# Shaping a nanobody against an AtuA-like ferredoxin-fold protein

An arginine stood out on one strand of the target, an AtuA-like ferredoxin-fold domain-containing protein from Pseudomonadota. It offered positive charge and hydrogen-bond donors in a site that also held leucines and a tryptophan.

The target sequence was: MNPPLIAIPLYRLAHSRSGDKGDISNLSLIAWDPECYEALAAQVTEARVAAWFAYRNPRRVTRYTLPTLHAMNFVLEGVLDGGVNDALNLDTHGKSLSFRLLDMTVEVSPALAGRLPDIPGDRPAAA

The starting nanobody (VHH) was: QVQLQESGGGLVQPGGSLRLSCAASGFTVGDNTMYWVRQAPEKGLEWVSTIWPYSGRTYYKESVKGRFTVSRDNAKNTLYLQMNSLKPEDAAQYYCATITKNASYGLEYYRGQGTQVTVSS

Folding the sequences together gives this model.
């Protein structure tokens, strides 16, 4: 008998940053710990990310993994209009696509969810 | 140029302690996820500990919890691993590592040359 899974956003399990160049957005996803990584690796697939960013009409989405460091990266080709410095490439909050990625959800056990923070992953301190 | 230089390894008896250091340059330790990983002879690379940017929240491999403590000194741009109650299974080459997102492939993995920890009676 398995406890029911619950849906939580990625920012509870990981953080993400972008490394954008040209029309390509490179989105890291770095898990808190091994259990978070296992859930993310299983559920945040190339197909799901491609669907999540379909509104940007990506030419290709490729996932790379670094299992020992509990990290992965998504290369989203063709998602940045006019290059990284064009204001039209920003989301509704003026932020990179990494913030959009962190709003995806995954299903986890209640035990895992219960030990995760409710707030977004770590951010730079205010200047 | 990103560089990582580990030090502080050595020979210690079971139950002993060592403190490893990782001097970093070319990036700010406090702004990046930092890792300790290790490799025993003829074995794969094994994760030991993580310290998160900014808040400094820490995570550990289960077998080292309570014995190892990762920390950093942002003023010296240096990462530390305090290893207590060392066991023969902890003997390995220890590396500090970080990941950056500035490369065209999204992840650039940086690791130092390592420092050897030997545990023997």

All structures and binding effects here were computed, and only experiments could confirm them. Numbering ran sequentially along each chain, without an antibody scheme.

That arginine, target Arg17, initially hydrogen-bonded to the backbone of binder Asp31 in CDR1, the first binding loop, and to Tyr54 in CDR2. Each candidate carried substitutions in the reference, meaning the best nanobody so far, and was compared with it.

## Candidate 1

The serine 55 to threonine variant was predicted to bind the target about equally well. In CDR2, Ser55 had hydrogen-bonded to target Asp122, whereas threonine rested against neighboring Gly121. Keeping a hydroxyl group did not preserve the bond, and the reference stayed.

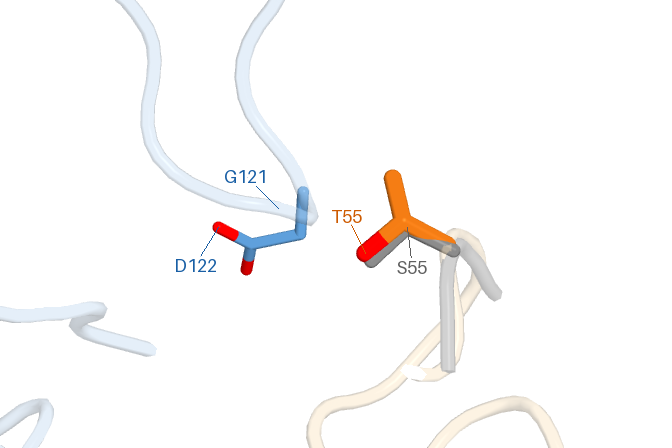
Serine 55 to threonine near target Gly121 and Asp122, with the old side chain gray, the new orange and the target's residues blue. Here and below, any dashes link polar atoms that lie close in one sampled model; the description keeps to bonds found in a majority of the models.

## Candidate 2

Our calculations indicated that tyrosine 35 to leucine with leucine 107 to tyrosine strongly disfavored complex formation. Binder Tyr35 had lain against target Leu69 and hydrogen-bonded to its backbone, a bond that leucine's side chain cannot make. In CDR3, Leu107 had touched target Leu66 and Asn73. The variant could not be placed reliably, leaving its contacts unknown.

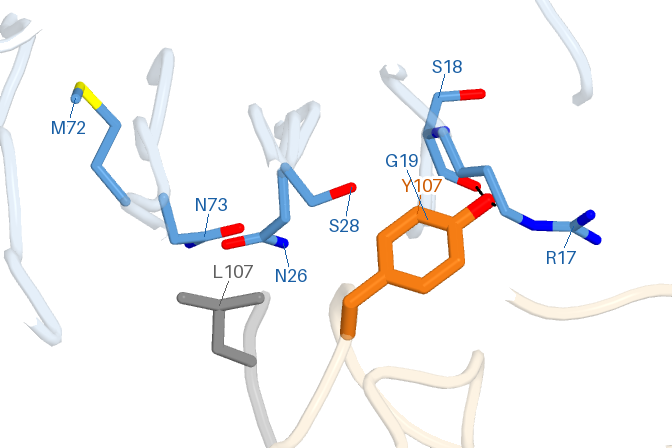
Leucine 107 to tyrosine, with target Asn26, Ser28, Met72 and Asn73.

## Candidate 3

The bottom line on tyrosine 54 to glycine was essentially unchanged predicted binding. Binder Tyr54 had hydrogen-bonded to target Arg17 and leaned on Pro124, while glycine made no lasting contact. The ring seemed dispensable in this setting, but the reference was retained.

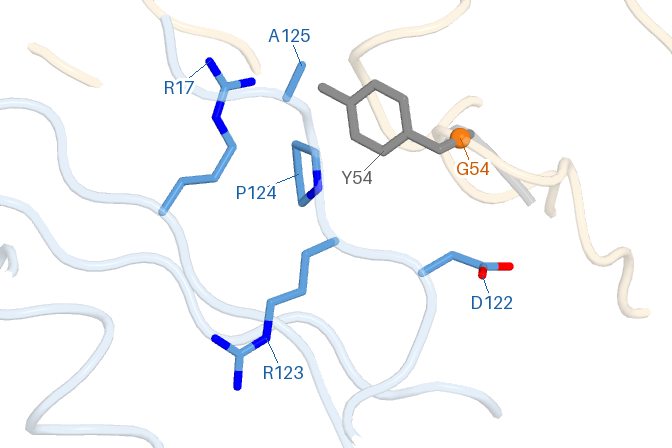
Tyrosine 54 to glycine, with target Arg17 and Pro124.

## Candidate 4

The variant combining tyrosine 35 to leucine with tyrosine 54 to arginine was predicted to bind far worse. No dependable arrangement of the complex emerged. Both large setbacks shared binder Leu35, casting suspicion on the loss of tyrosine's hold on target Leu69, although that substitution was never tried alone. A new arginine near target Arg17 might also have been repelled.

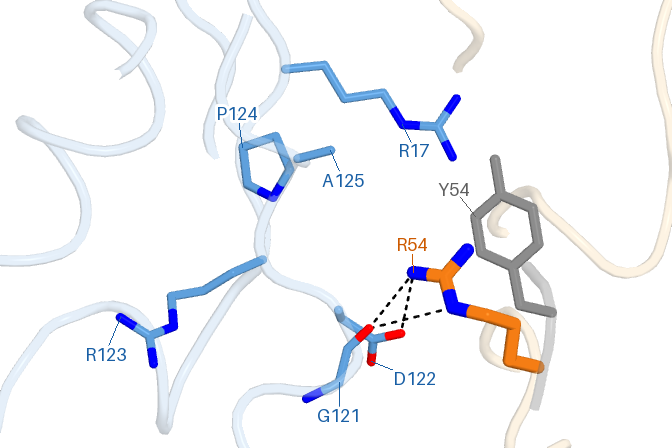
Tyrosine 54 to arginine, with target Arg17, Asp122 and Arg123.

## Candidate 5

Our calculations indicated that tryptophan 52 to tyrosine with tyrosine 59 to tryptophan disfavored complex formation. In CDR2, Trp52 had spread across target Ala14, His15, Ile30, Ala31 and Trp32. Tyrosine hydrogen-bonded to the backbone of the last two but packed only against Trp32. Binder Trp59 kept target Asp33 and lost Trp32. The new bonds perhaps failed to repay the lost packing.

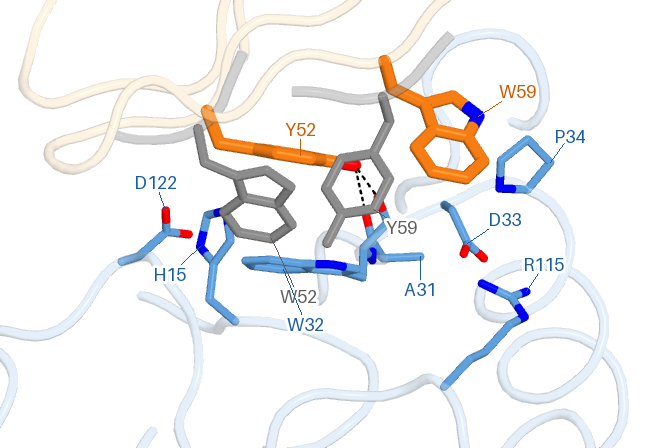
Tryptophan 52 to tyrosine and tyrosine 59 to tryptophan, with target Ala31, Trp32 and Asp33.

## Candidate 6

For arginine 57 to tyrosine with tyrosine 59 to aspartate, the bottom line was poorer predicted binding. Binder Tyr57 kept arginine's contact with target Trp32 and added Pro124. Binder Asp59, however, replaced aromatic packing with a negative charge close to target Asp33, making repulsion a plausible cause.

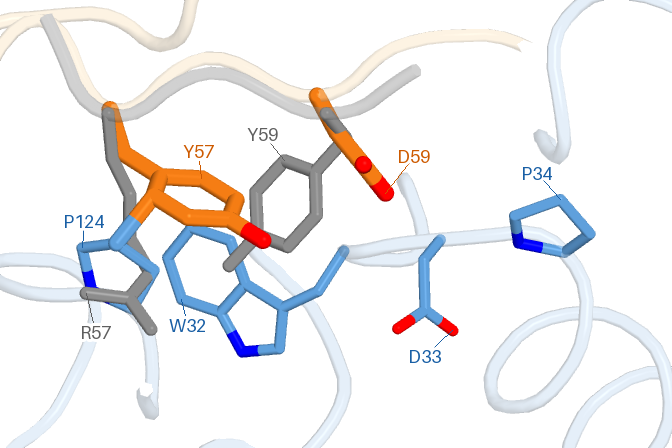
Arginine 57 to tyrosine and tyrosine 59 to aspartate, with target Trp32, Asp33 and Pro124.

## Candidate 7

The lysine 101 to glutamate variant was predicted to bind better and became the reference. In CDR3, lysine had touched target Ser18 and Gly19. Glutamate instead lay against target Arg17 and Ser28, hydrogen-bonding to the serine. A negative charge probably suited the arginine's surroundings better than a positive one. The gain came even though binder Tyr54 and Ser55 lost their hydrogen bonds.

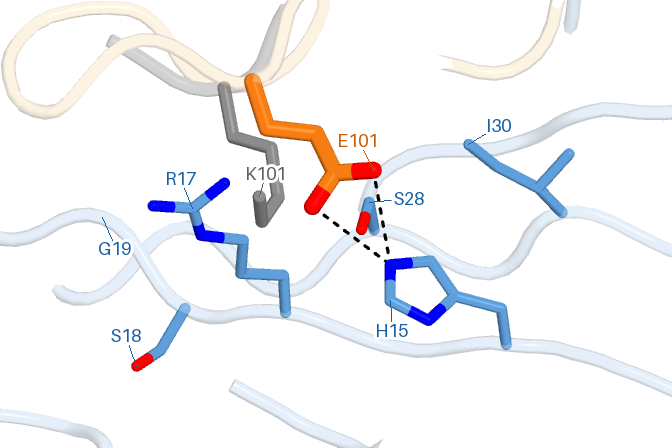
Lysine 101 to glutamate, with target Arg17, Ser18, Gly19 and Ser28.

## Candidate 8

Our calculations indicated that tryptophan 52 to arginine with leucine 107 to tryptophan favored complex formation, and both entered the reference. Binder Arg52 gave up broad packing but stayed against target Trp32 and formed a salt bridge, a pairing of opposite charges, with Asp122. Binder Trp107 touched target Asn26 and Ser28, where leucine had met Ser28, Met72 and Asn73. The nanobody also shifted, and neither substitution could be credited alone.

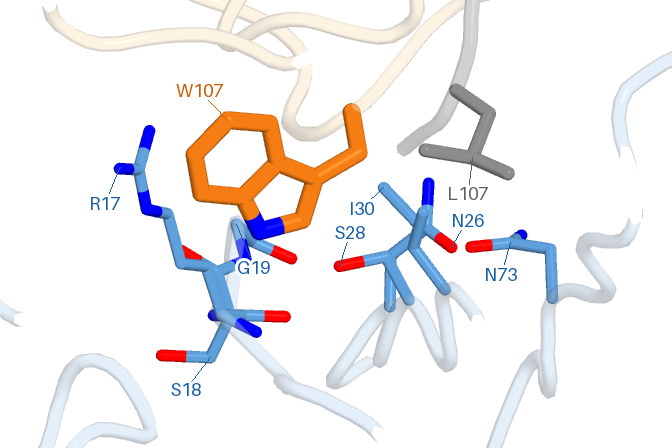
Leucine 107 to tryptophan, with target Asn26, Ser28 and Asn73.

## Candidate 9

The bottom line on aspartate 31 to glutamate with glycine 106 to lysine was little change in predicted binding, so neither was kept. Binder residue 31 retained its bond to target Arg17 through the backbone, which both acids share. Binder Lys106, like the glycine before it, only grazed target Asn26.

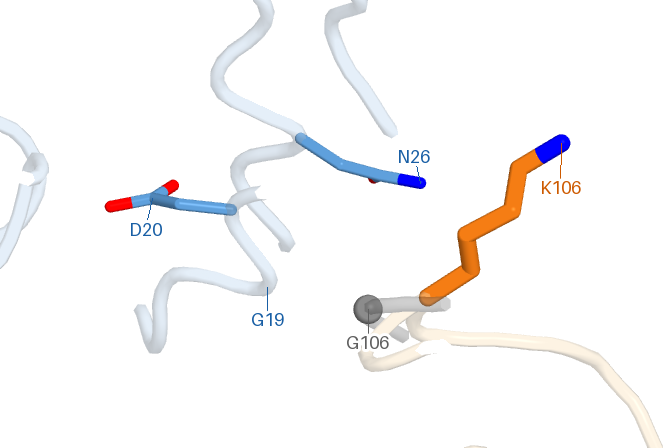
Glycine 106 to lysine, with target Gly19, Asp20 and Asn26.

## Candidate 10

The variant with threonine 100 to aspartate and tryptophan 107 to leucine was predicted to bind better and became the reference. The nanobody moved again, settling its restored Leu107 against target Tyr64, Thr65, Leu66, Ala71, Met72 and Asn73. Binder Glu101 gained a hydrogen bond to target His15. Neither residue at binder position 100 touched the target consistently, so any contribution was presumably indirect, perhaps through the shape of CDR3.

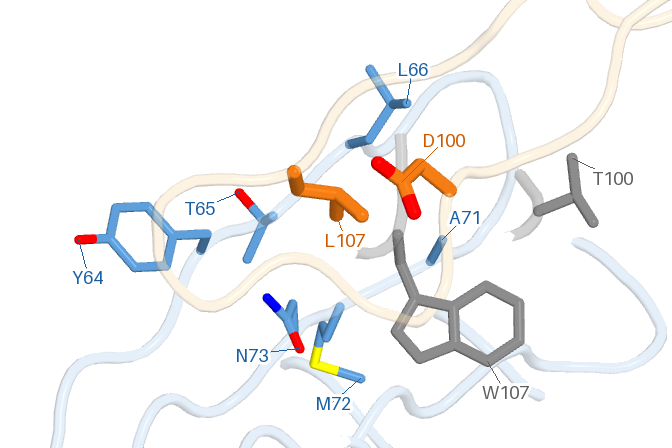
Tryptophan 107 to leucine and threonine 100 to aspartate, with the old binder laid onto the new pose beside target Tyr64, Leu66 and Met72.

## Candidate 11

Our calculations indicated that proline 53 to alanine with glycine 106 to proline disfavored complex formation. Binder Pro53 had rested on target His15, whereas alanine merely brushed Asp122. Binder Pro106 touched target Tyr64 but lacked glycine's backbone hydrogen bond to Asn73, possibly because proline restricts the backbone and has no amide hydrogen. Binder Asp31, Asn32 and Tyr54 also lost their bonds to target Arg17.

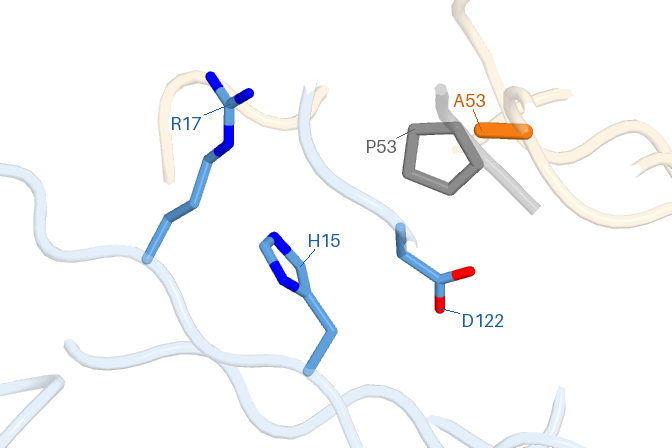
Proline 53 to alanine, with target His15, Arg17 and Asp122.

## Candidate 12

For tyrosine 109 to leucine, the bottom line was similar predicted binding, and the reference stayed. This CDR3 tyrosine had covered target Leu66 and Leu69, while leucine reached only Leu69. A smaller nonpolar side chain apparently sufficed.

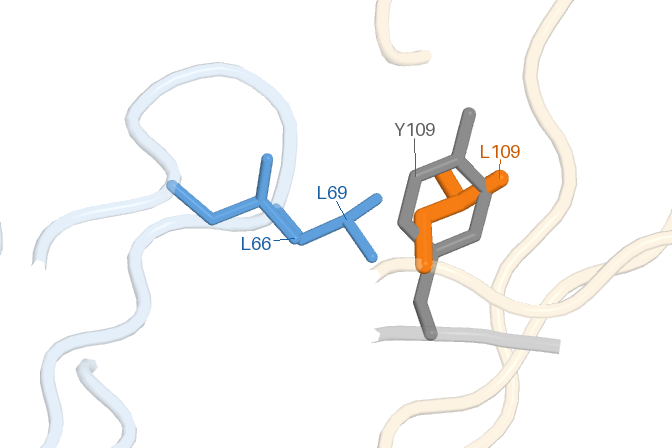
Tyrosine 109 to leucine, with target Leu66 and Leu69.

## Candidate 13

The variant with tyrosine 54 to glutamate and glutamate 101 to tyrosine was predicted to bind worse. Binder Glu54 lost tyrosine's contacts with target Arg17, Arg123 and Pro124. Binder Tyr101 still lay against target Arg17, Ser28 and Ile30, but lacked glutamate's salt bridge to Arg17 and its hydrogen bonds to His15, Ser28 and Asn26. Packing seemed a poor replacement for that network, though either substitution could have contributed.

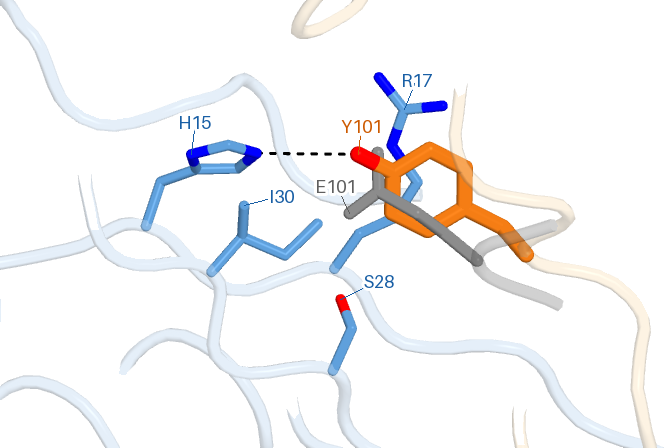
Glutamate 101 to tyrosine, with target His15, Arg17, Ser28 and Ile30.

## Candidate 14

Our calculations indicated that glutamate 101 to serine with leucine 107 to tryptophan disfavored complex formation. Binder Ser101 touched target Arg17 and made a backbone hydrogen bond with Gly19, but this short, neutral residue could form no salt bridge. Binder Trp107 met the same target residues as leucine, making the missing glutamate the likelier cause.

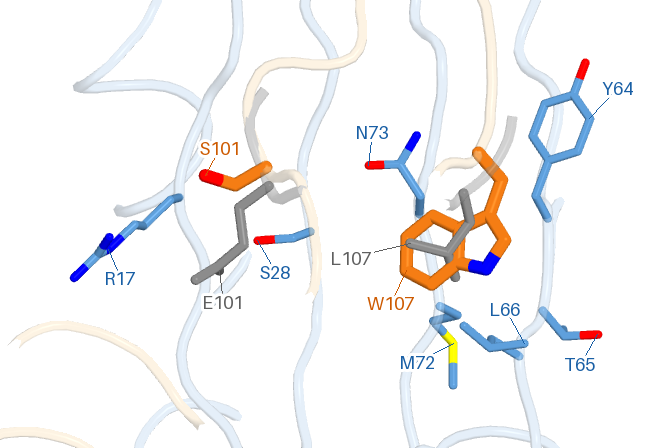
Leucine 107 to tryptophan and glutamate 101 to serine, with target Arg17, Ser28, Tyr64 and Leu66.

## Candidate 15

The bottom line on serine 104 to glycine with leucine 107 to phenylalanine was essentially unaffected predicted binding, and neither was kept. Binder Phe107 preserved leucine's contacts. Binder Gly104 gave up serine's contact with target Lys21 and made backbone hydrogen bonds to Asn26 and Asn73. Binder Ala103 lost its bonds to the same partners, suggesting an even exchange.

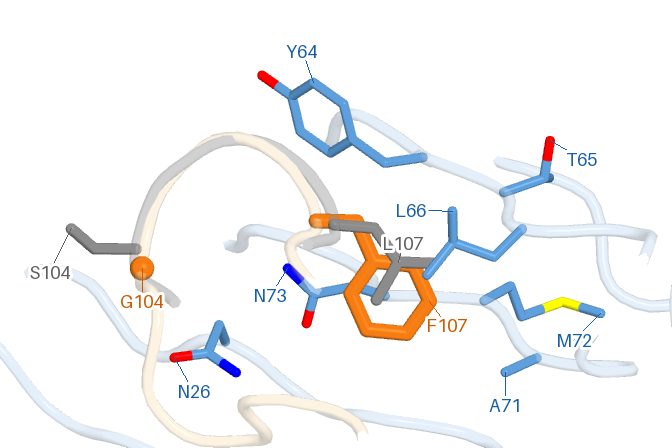
Leucine 107 to phenylalanine and serine 104 to glycine, with target Asn26, Tyr64, Leu66 and Asn73.

## Candidate 16

The arginine 57 to glutamate variant was predicted to bind about equally well and was not carried forward. Both side chains rested on target Pro117. Binder Arg52 lost its salt bridge to target Asp122, and binder Ser55 its hydrogen bond there. The contacts did not explain why these losses were tolerated.

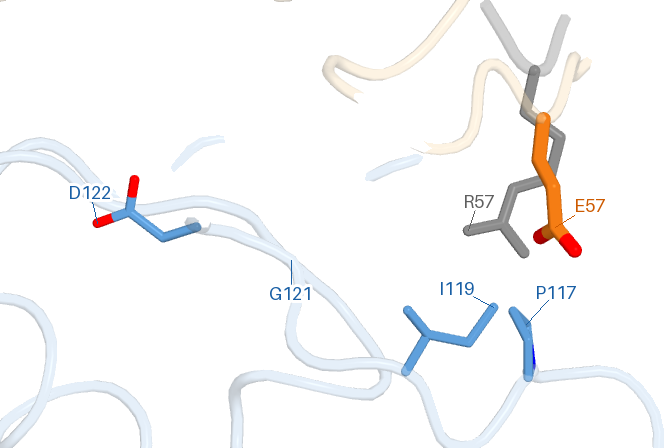
Arginine 57 to glutamate, with target Pro117 and Asp122.

## What the target wanted from a binder

The best design overall was candidate 10: QVQLQESGGGLVQPGGSLRLSCAASGFTVGDNTMYWVRQAPEKGLEWVSTIRPYSGRTYYKESVKGRFTVSRDNAKNTLYLQMNSLKPEDAAQYYCATIDENASYGLEYYRGQGTQVTVSS

It carried tryptophan 52 to arginine, threonine 100 to aspartate and lysine 101 to glutamate. Its interface was modelled with confidence, and its predicted binding was far better than the starting nanobody's.

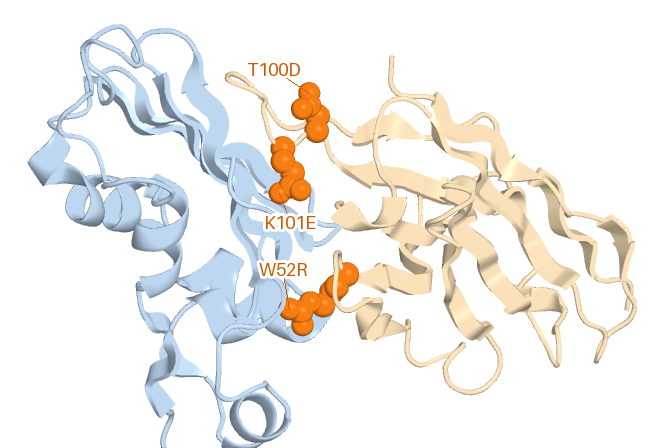
The whole final complex, with the target pale blue, the binder pale orange and side chains differing from the start as orange spheres.

The predictions most clearly favored glutamate at binder position 101, facing target His15, Arg17 and Ser28. This was the only substitution shown to help on its own. They also appeared to favor binder Tyr35, offering both a ring and a hydroxyl to target Leu69, and a hydrophobic residue at 107, such as leucine or phenylalanine, against the strands bearing target Leu66 and Met72. Binder Arg52 and Asp100 belonged to favorable pairs, but their individual worth remained unresolved. Framework Leu45 and Trp47 added packing and were never varied.

Binder positions 54, 55, 57 and 109 each tolerated a single substitution. On the less certain evidence of paired substitutions, the predictions argued against leucine at 35, an acid at 59 beside target Asp33, removing the carboxylate at 101, and replacing binder Pro53 and Gly106 together.